The target is the RNase H type-1 domain-containing protein from Methanomicrobia.

Target sequence: MRKIQFDGAAVPNPGNISIGVVLTENNSIIEKISQKLPDTGTNNVAEYTALLRGINKALELGWSNVIIEGDSKLVINQVNGKWKINKDHLRILCSDVQKELLKFGSYQLNWIPREKNSIADELAVKAIGFTEDPYHNYNQSDNFNQKNLKIKIDEQEITCPRCNNKCIYSWQEFKNGTRHIRQECPVHGYIRYVPKNEFFTNLADKKSDKKQKDQKSIFDY

Starting nanobody, numbered sequentially: QVQLQESGGGLVQPGGSLRLSCAASGDFSNVFQVGWYRQAPGHQRELVAVKQTGRKALYTESVKGRFTISRDNARKMVYLQMNSLKPEDTAVYYCNAASQEDPRYGSPVTWYWGQGTQVTVSS

A model of the two together, with the target as the first chain:
Amino acid sequence: MRKIQFDGAAVPNPGNISIGVVLTENNSIIEKISQKLPDTGTNNVAEYTALLRGINKALELGWSNVIIEGDSKLVINQVNGKWKINKDHLRILCSDVQKELLKFGSYQLNWIPREKNSIADELAVKAIGFTEDPYHNYNQSDNFNQKNLKIKIDEQEITCPRCNNKCIYSWQEFKNGTRHIRQECPVHGYIRYVPKNEFFTNLADKKSDKKQKDQKSIFDY
Amino acid sequence: QVQLQESGGGLVQPGGSLRLSCAASGDFSNVFQVGWYRQAPGHQRELVAVKQTGRKALYTESVKGRFTISRDNARKMVYLQMNSLKPEDTAVYYCNAASQEDPRYGSPVTWYWGQGTQVTVSS
């Protein structure tokens, strides 16, 4: 039995949003997602995003028949067509979810109480303000490259081709010792690895920068 | 619709305790989130503690284990118990509440703020 459990959090709501997803097969955990999203939003946006990311991960794993569970009555009932959708941005997210659901051979989308969704809830809440940076270790932010990567990414590859949201870029080191830049959409998940020819083309103007200490986390909304 | 009034601030020595109170008036039944924020001179307002219906309270790292947020729906009160106070806790503390009338249709979240109460931790 292959199961997706999802949860979104906005703390405060609205405010910083995050997702928690757990994929299980026969009660064994196969994958977990615990991620703070780059933009602010509402709990409903976070819930929809968690659902979409869980579906995309299951499809990436080749799962065809799934049970999907979450504790958002709004998301579950809107995706199942039982509640109307008054907000345009939620309607777009719902449409994205429905399109991806059609790629399964079969699925069930069921509401469960939060206490039965505890793993996904904990993953979402953990990500809000207490998550280590999973895409960068401390040394990778030193930007030892001689070229400016940012210009090309900002001009051509900064956004998701499906939703136009800004993407996350991180260094990934593979077992063979090579490093690649991974492009990920906060809504749609993995997009691609940035090709090395684009990487070399863009590095000429890269400013060597360390990330500034957390300047952007102090906003009053 | 909801009005918030803080009280219980004051001057306290390091290591001391204070309990902040926040009295709400108006329709408190739709409030799903309560919180305390603080603002020191020259700094932006920061979240201190937040409690959402059905979830554990969350705290900024610098106050975890020392501060406790609680809510009394019958009295329409929000509290912040502050123990083991440090000079770094000196700030104006603001009560915050968020309400949502009908989450089934994605209705807007409305935020309410108190006017603040001064907490000063000094020897």

All structures and binding outcomes here were estimated by computation, and none was measured.

## Design 1: Q52→R and G106→D

With Q52→R and G106→D, predicted target engagement was comparable to that of the starting nanobody, which remained the working design. In CDR3, D106 hydrogen-bonded to target N44 and lay against K87 and L90, where glycine had made little contact. In CDR2, R52 lost glutamine's hydrogen bond to the backbone of target A10. The gain and loss may have cancelled.

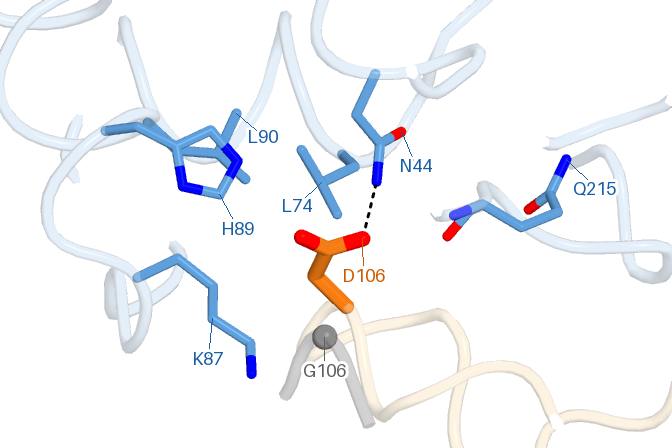
G106→D near target N44, K87 and L90, with the old residue in gray, the new in orange and the target's residues in blue. These views use one predicted model apiece and draw its polar contacts as dashes; some don't hold up in repeat predictions, and the text doesn't count them.

## Design 2: G54→D

The G54→D variant's modelled grip was no tighter or looser than before. Like glycine, aspartate at this CDR2 position only grazed target R114, so the opposite charges yielded no salt bridge. G54 stayed.

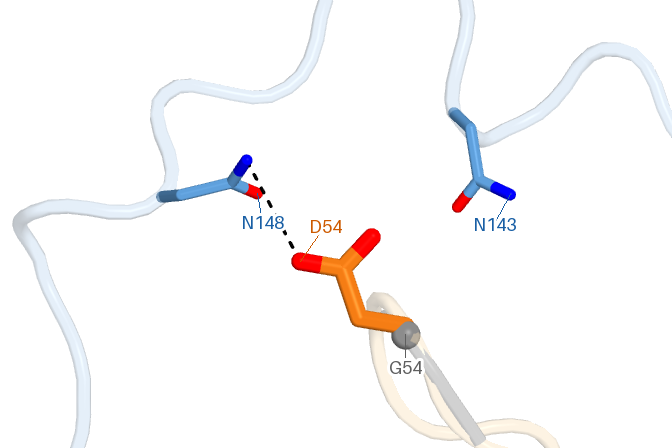
G54→D, shown with target N143 and N148.

## Design 3: Q33→T and V50→L

Q33→T and V50→L left the nanobody a far weaker predicted binder, and both were dropped. Q33 in CDR1 had rested against target P12 and N13 and hydrogen-bonded to the N13 backbone, while V50 in CDR2 had met target V11. The variant could not be placed reliably on the target. Threonine may have been too short or leucine too bulky, but neither was tested alone.

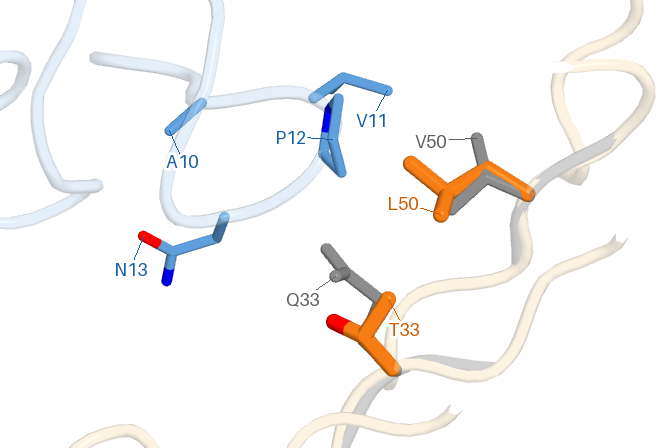
Q33→T and V50→L overlaid on the working design's pose, beside target A10, V11, P12 and N13.

## Design 4: F32→P and A98→N

For F32→P with A98→N, computed binding was steady, and neither was kept. Proline in CDR1 gave up the aromatic ring's contact with target N13, while N98 in CDR3 gained a hydrogen bond to that residue's backbone. One contact plausibly compensated for the other.

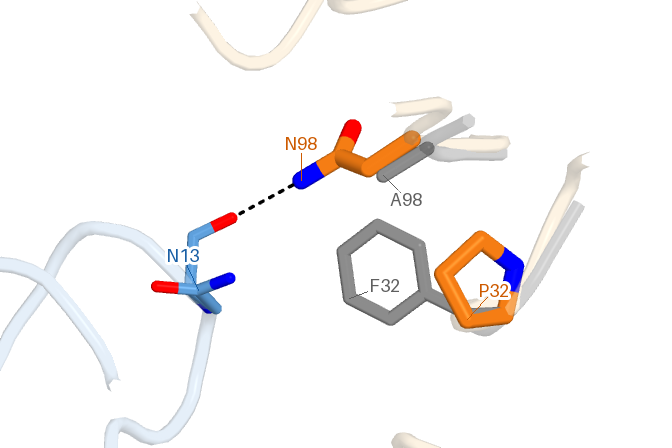
F32→P and A98→N around target N13.

## Design 5: G106→E

Once G106→E was made, the predicted interaction was greatly strengthened, and this became the working design. Glycine had only brushed target L74 and K87. Glutamate hydrogen-bonded to target T42, N44 and H89 and also lay against K87 and L90. Its extra methylene probably let the carboxylate reach polar partners that aspartate had missed in design 1, although that design also carried Q52→R.

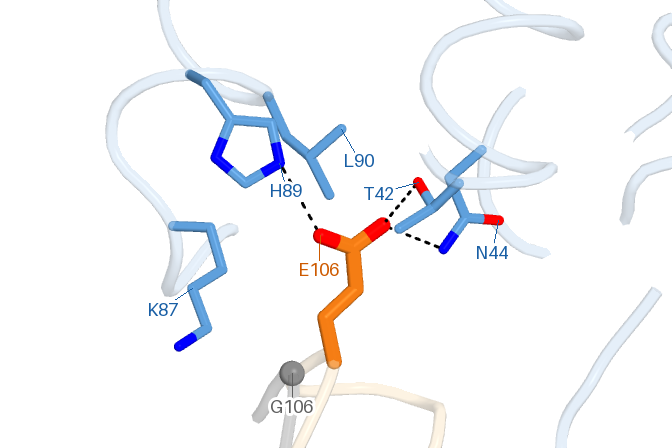
G106→E among target T42, N44, K87, H89 and L90.

## Design 6: N30→V and W111→L

N30→V and W111→L reduced predicted engagement relative to the working design and were discarded. Binder position 30 had no lasting target contact with either side chain. In CDR3, W111 had covered target P12, N13 and P14, whereas leucine made only glancing contacts and the nanobody sat differently. Aromatic rings stack well on prolines, so losing the indole was the likelier cause.

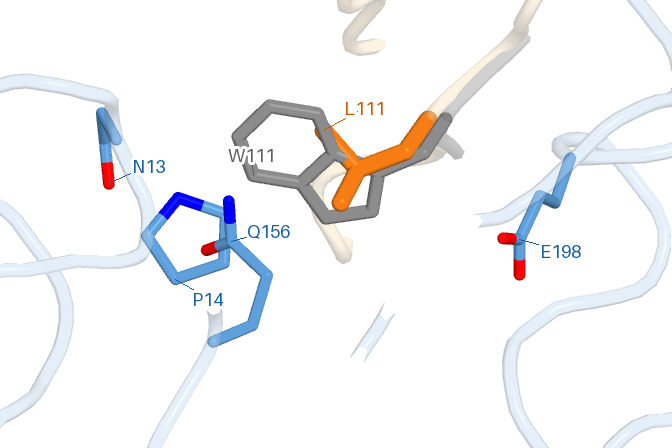
W111→L, shown with target N13, P14, Q156 and E198.

## Design 7: E101→R and P103→R

With E101→R and P103→R, the expected grip was about as tight as before, and neither CDR3 mutation was retained. Position 101 stayed out of the interface. P103 had leaned on target S217 and I218, while arginine merely skimmed N13, N43, N44 and L74. Those proline contacts therefore seemed dispensable.

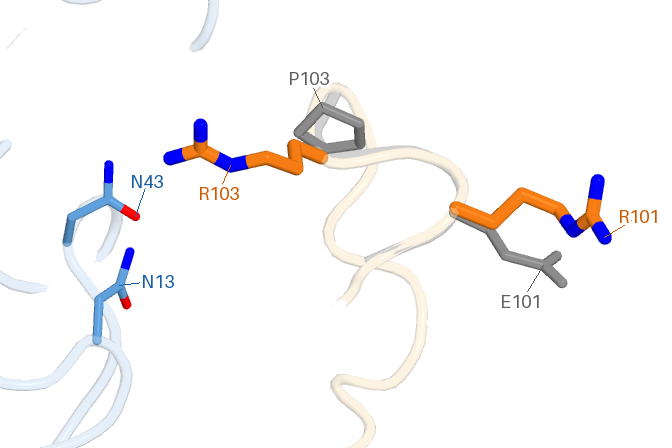
E101→R and P103→R, shown with target N13 and N43.

## Design 8: N30→W

N30→W left the nanobody an equally good binder in the prediction. Neither side chain at this CDR1 position held a stable target contact, so the large ring apparently had nothing to bury itself against. N30 remained.

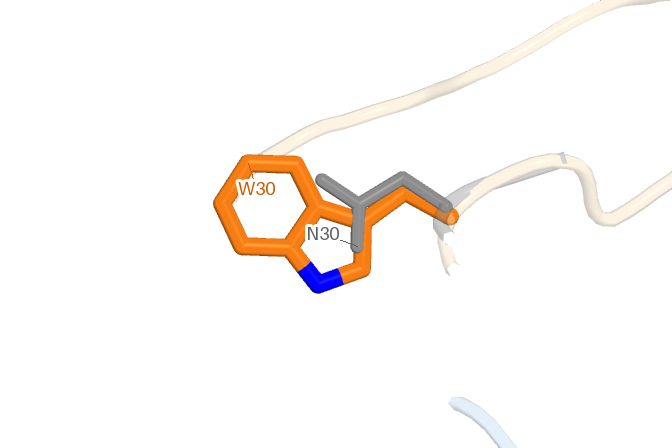
N30→W, with no target residue near enough to be drawn.

## Design 9: A57→P and Y112→L

For A57→P with Y112→L, predicted binding was higher, and both entered the working design. In CDR2, A57 had shared a backbone hydrogen bond with target D133. Proline, which has no backbone NH, instead rested against target H136. Nearby, binder G54 and R55 lost hydrogen bonds, and L58 lost contact with target V11. Position 112 made no consistent target contact before or after. These contacts did not explain the gain, and neither mutation could be credited alone.

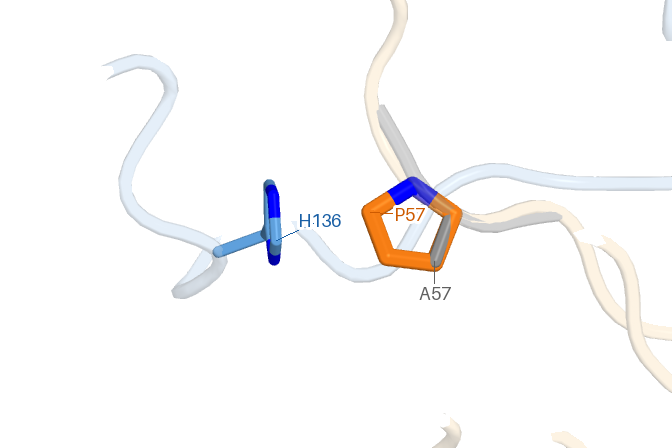
A57→P beside target H136.

## Design 10: S29→R and P57→H

After S29→R and P57→H, the modelled interaction was preserved at about the same strength, and the working design stood. Position 29 stayed clear of the target. H57 traded proline's contact with target H136 for the backbone bond to D133, while binder G54 and L58 regained target R114 and V11, respectively. The two arrangements appeared similarly favorable.

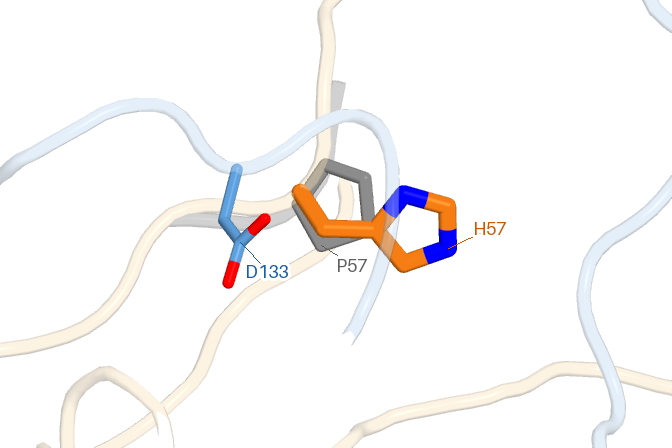
P57→H beside target D133.

## Design 11: R55→E and P57→Y

R55→E and P57→Y improved computed engagement, and both were carried forward. R55 had formed salt bridges with target D7 and D121, but close to the positive target R114. Glutamate lost those bridges and sat near another like charge, target D220. However, binder K56 now paired with target D121 and lay along R114, and Y57 restored the backbone bond to target D133. The benefit may have come from this rearrangement of CDR2 as a whole, since the mutations were not tested separately.

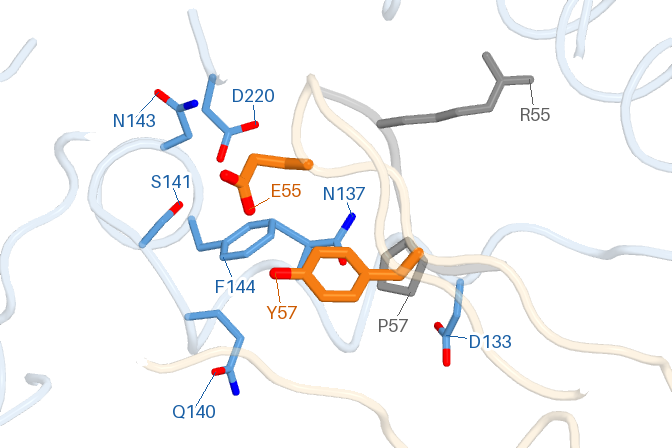
R55→E and P57→Y, with target residues including D133, N137 and D220.

## Design 12: Y57→T and E106→S

The predicted grip of the variant with Y57→T and E106→S was far looser, so it was set aside. T57 kept the backbone bond to target D133. S106 lost glutamate's hydrogen bonds to target T42, N44 and H89, and the nanobody adopted another orientation. Serine, short and uncharged, was the more probable source of the decline.

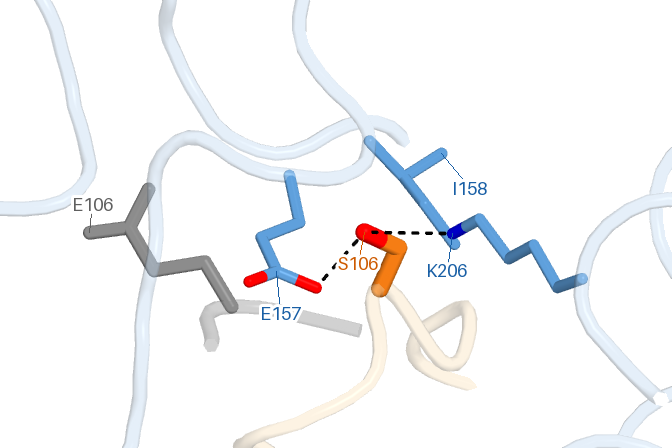
E106→S, shown with target E157, I158 and K206.

## Design 13: V50→W

V50→W made the nanobody a weaker predicted binder and was not kept. Valine by now touched target V11 only lightly, while tryptophan pressed against V11 and P12. Although new hydrogen bonds to target H136 appeared elsewhere, binder Q33 lost contact with target P12, and framework L47 lost both V11 and P12. The ring seemed to displace neighbors that already fitted this surface.

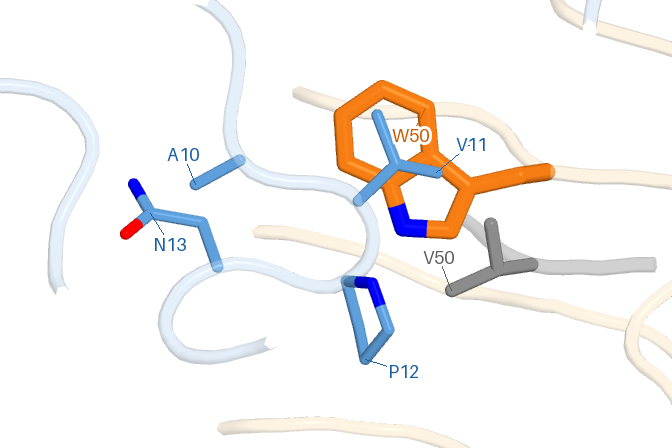
V50→W beside target A10, V11, P12 and N13.

## Design 14: L58→Y

For L58→Y, expected binding was lower, and leucine stayed. In CDR2, L58 had nestled among target V11, V125, F130 and E132. Tyrosine kept only the valine contacts, and binder K56 lost its salt bridge to target D121. This largely hydrophobic patch probably suited a branched aliphatic side chain better than a long, flat ring with a polar tip.

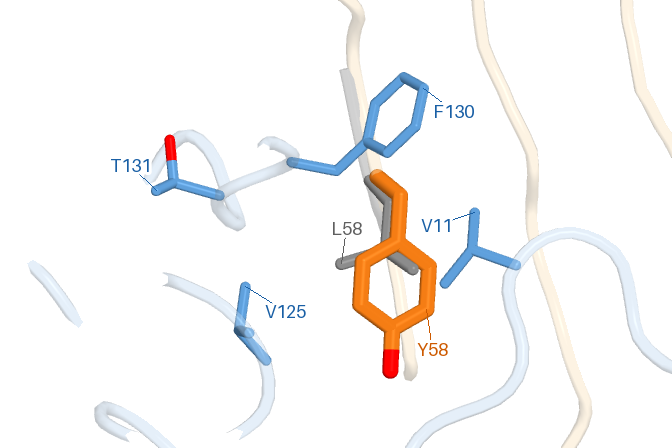
L58→Y among target V11, V125, F130 and T131.

## Design 15: E55→K and E106→Y

Once E55→K and E106→Y were made, the predicted interaction was undermined, and neither was adopted. K55 removed the like-charge pairing with target D220 but made only faint contact with R114. Y106 lay against target K87 and Y221 in place of the hydrogen bonds to T42, N44 and H89, and binder Y105 lost contact with target N86. Losing the glutamate network was the likelier cause, though K55 may have contributed.

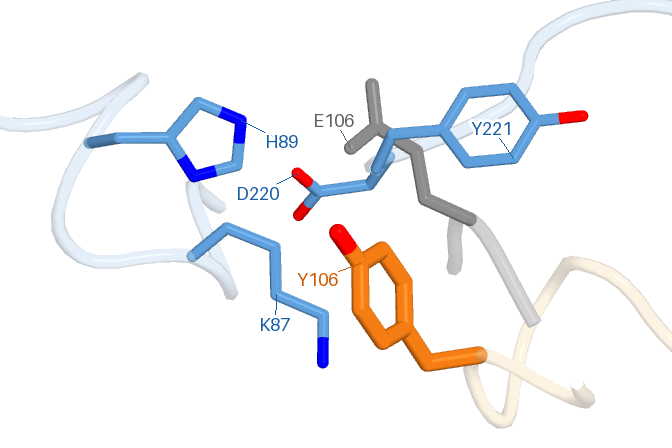
E106→Y near target K87, H89, D220 and Y221.

## What the predictions favor

The best was design 11, which carried R55→E, A57→Y, G106→E and Y112→L and was predicted to bind far better than the starting nanobody.

Final sequence: QVQLQESGGGLVQPGGSLRLSCAASGDFSNVFQVGWYRQAPGHQRELVAVKQTGEKYLYTESVKGRFTISRDNARKMVYLQMNSLKPEDTAVYYCNAASQEDPRYESPVTWLWGQGTQVTVSS

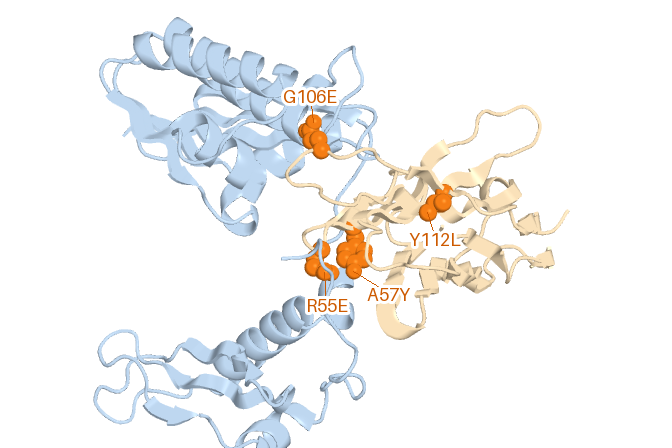
The final complex, with the target in pale blue, the binder in pale orange and the side chains changed from the start as orange spheres.

Above all, the predictions favor glutamate at binder position 106, where it can hydrogen-bond to target T42, N44 and H89. They also favor close coverage of target V11 through P14 by the binder's aromatic W111, hydrogen-bonding Q33, aliphatic L47 and small V50.

In CDR2, the favored arrangement has L58 against target V11, V125 and F130, and K56 paired with target D121. Binder positions 57 and 59 bond through their backbones to target D133 and T131, and several side chains at 57 allow this. E55 with Y57 was the best combination tried.

The predictions argue against extra bulk at 50, tyrosine at 58 and, judging from paired mutations, smaller residues at 33 or 111 and serine or tyrosine at 106. Adding charge or bulk at positions that stay off the target, such as 29, 30 and 101, brought no predicted benefit.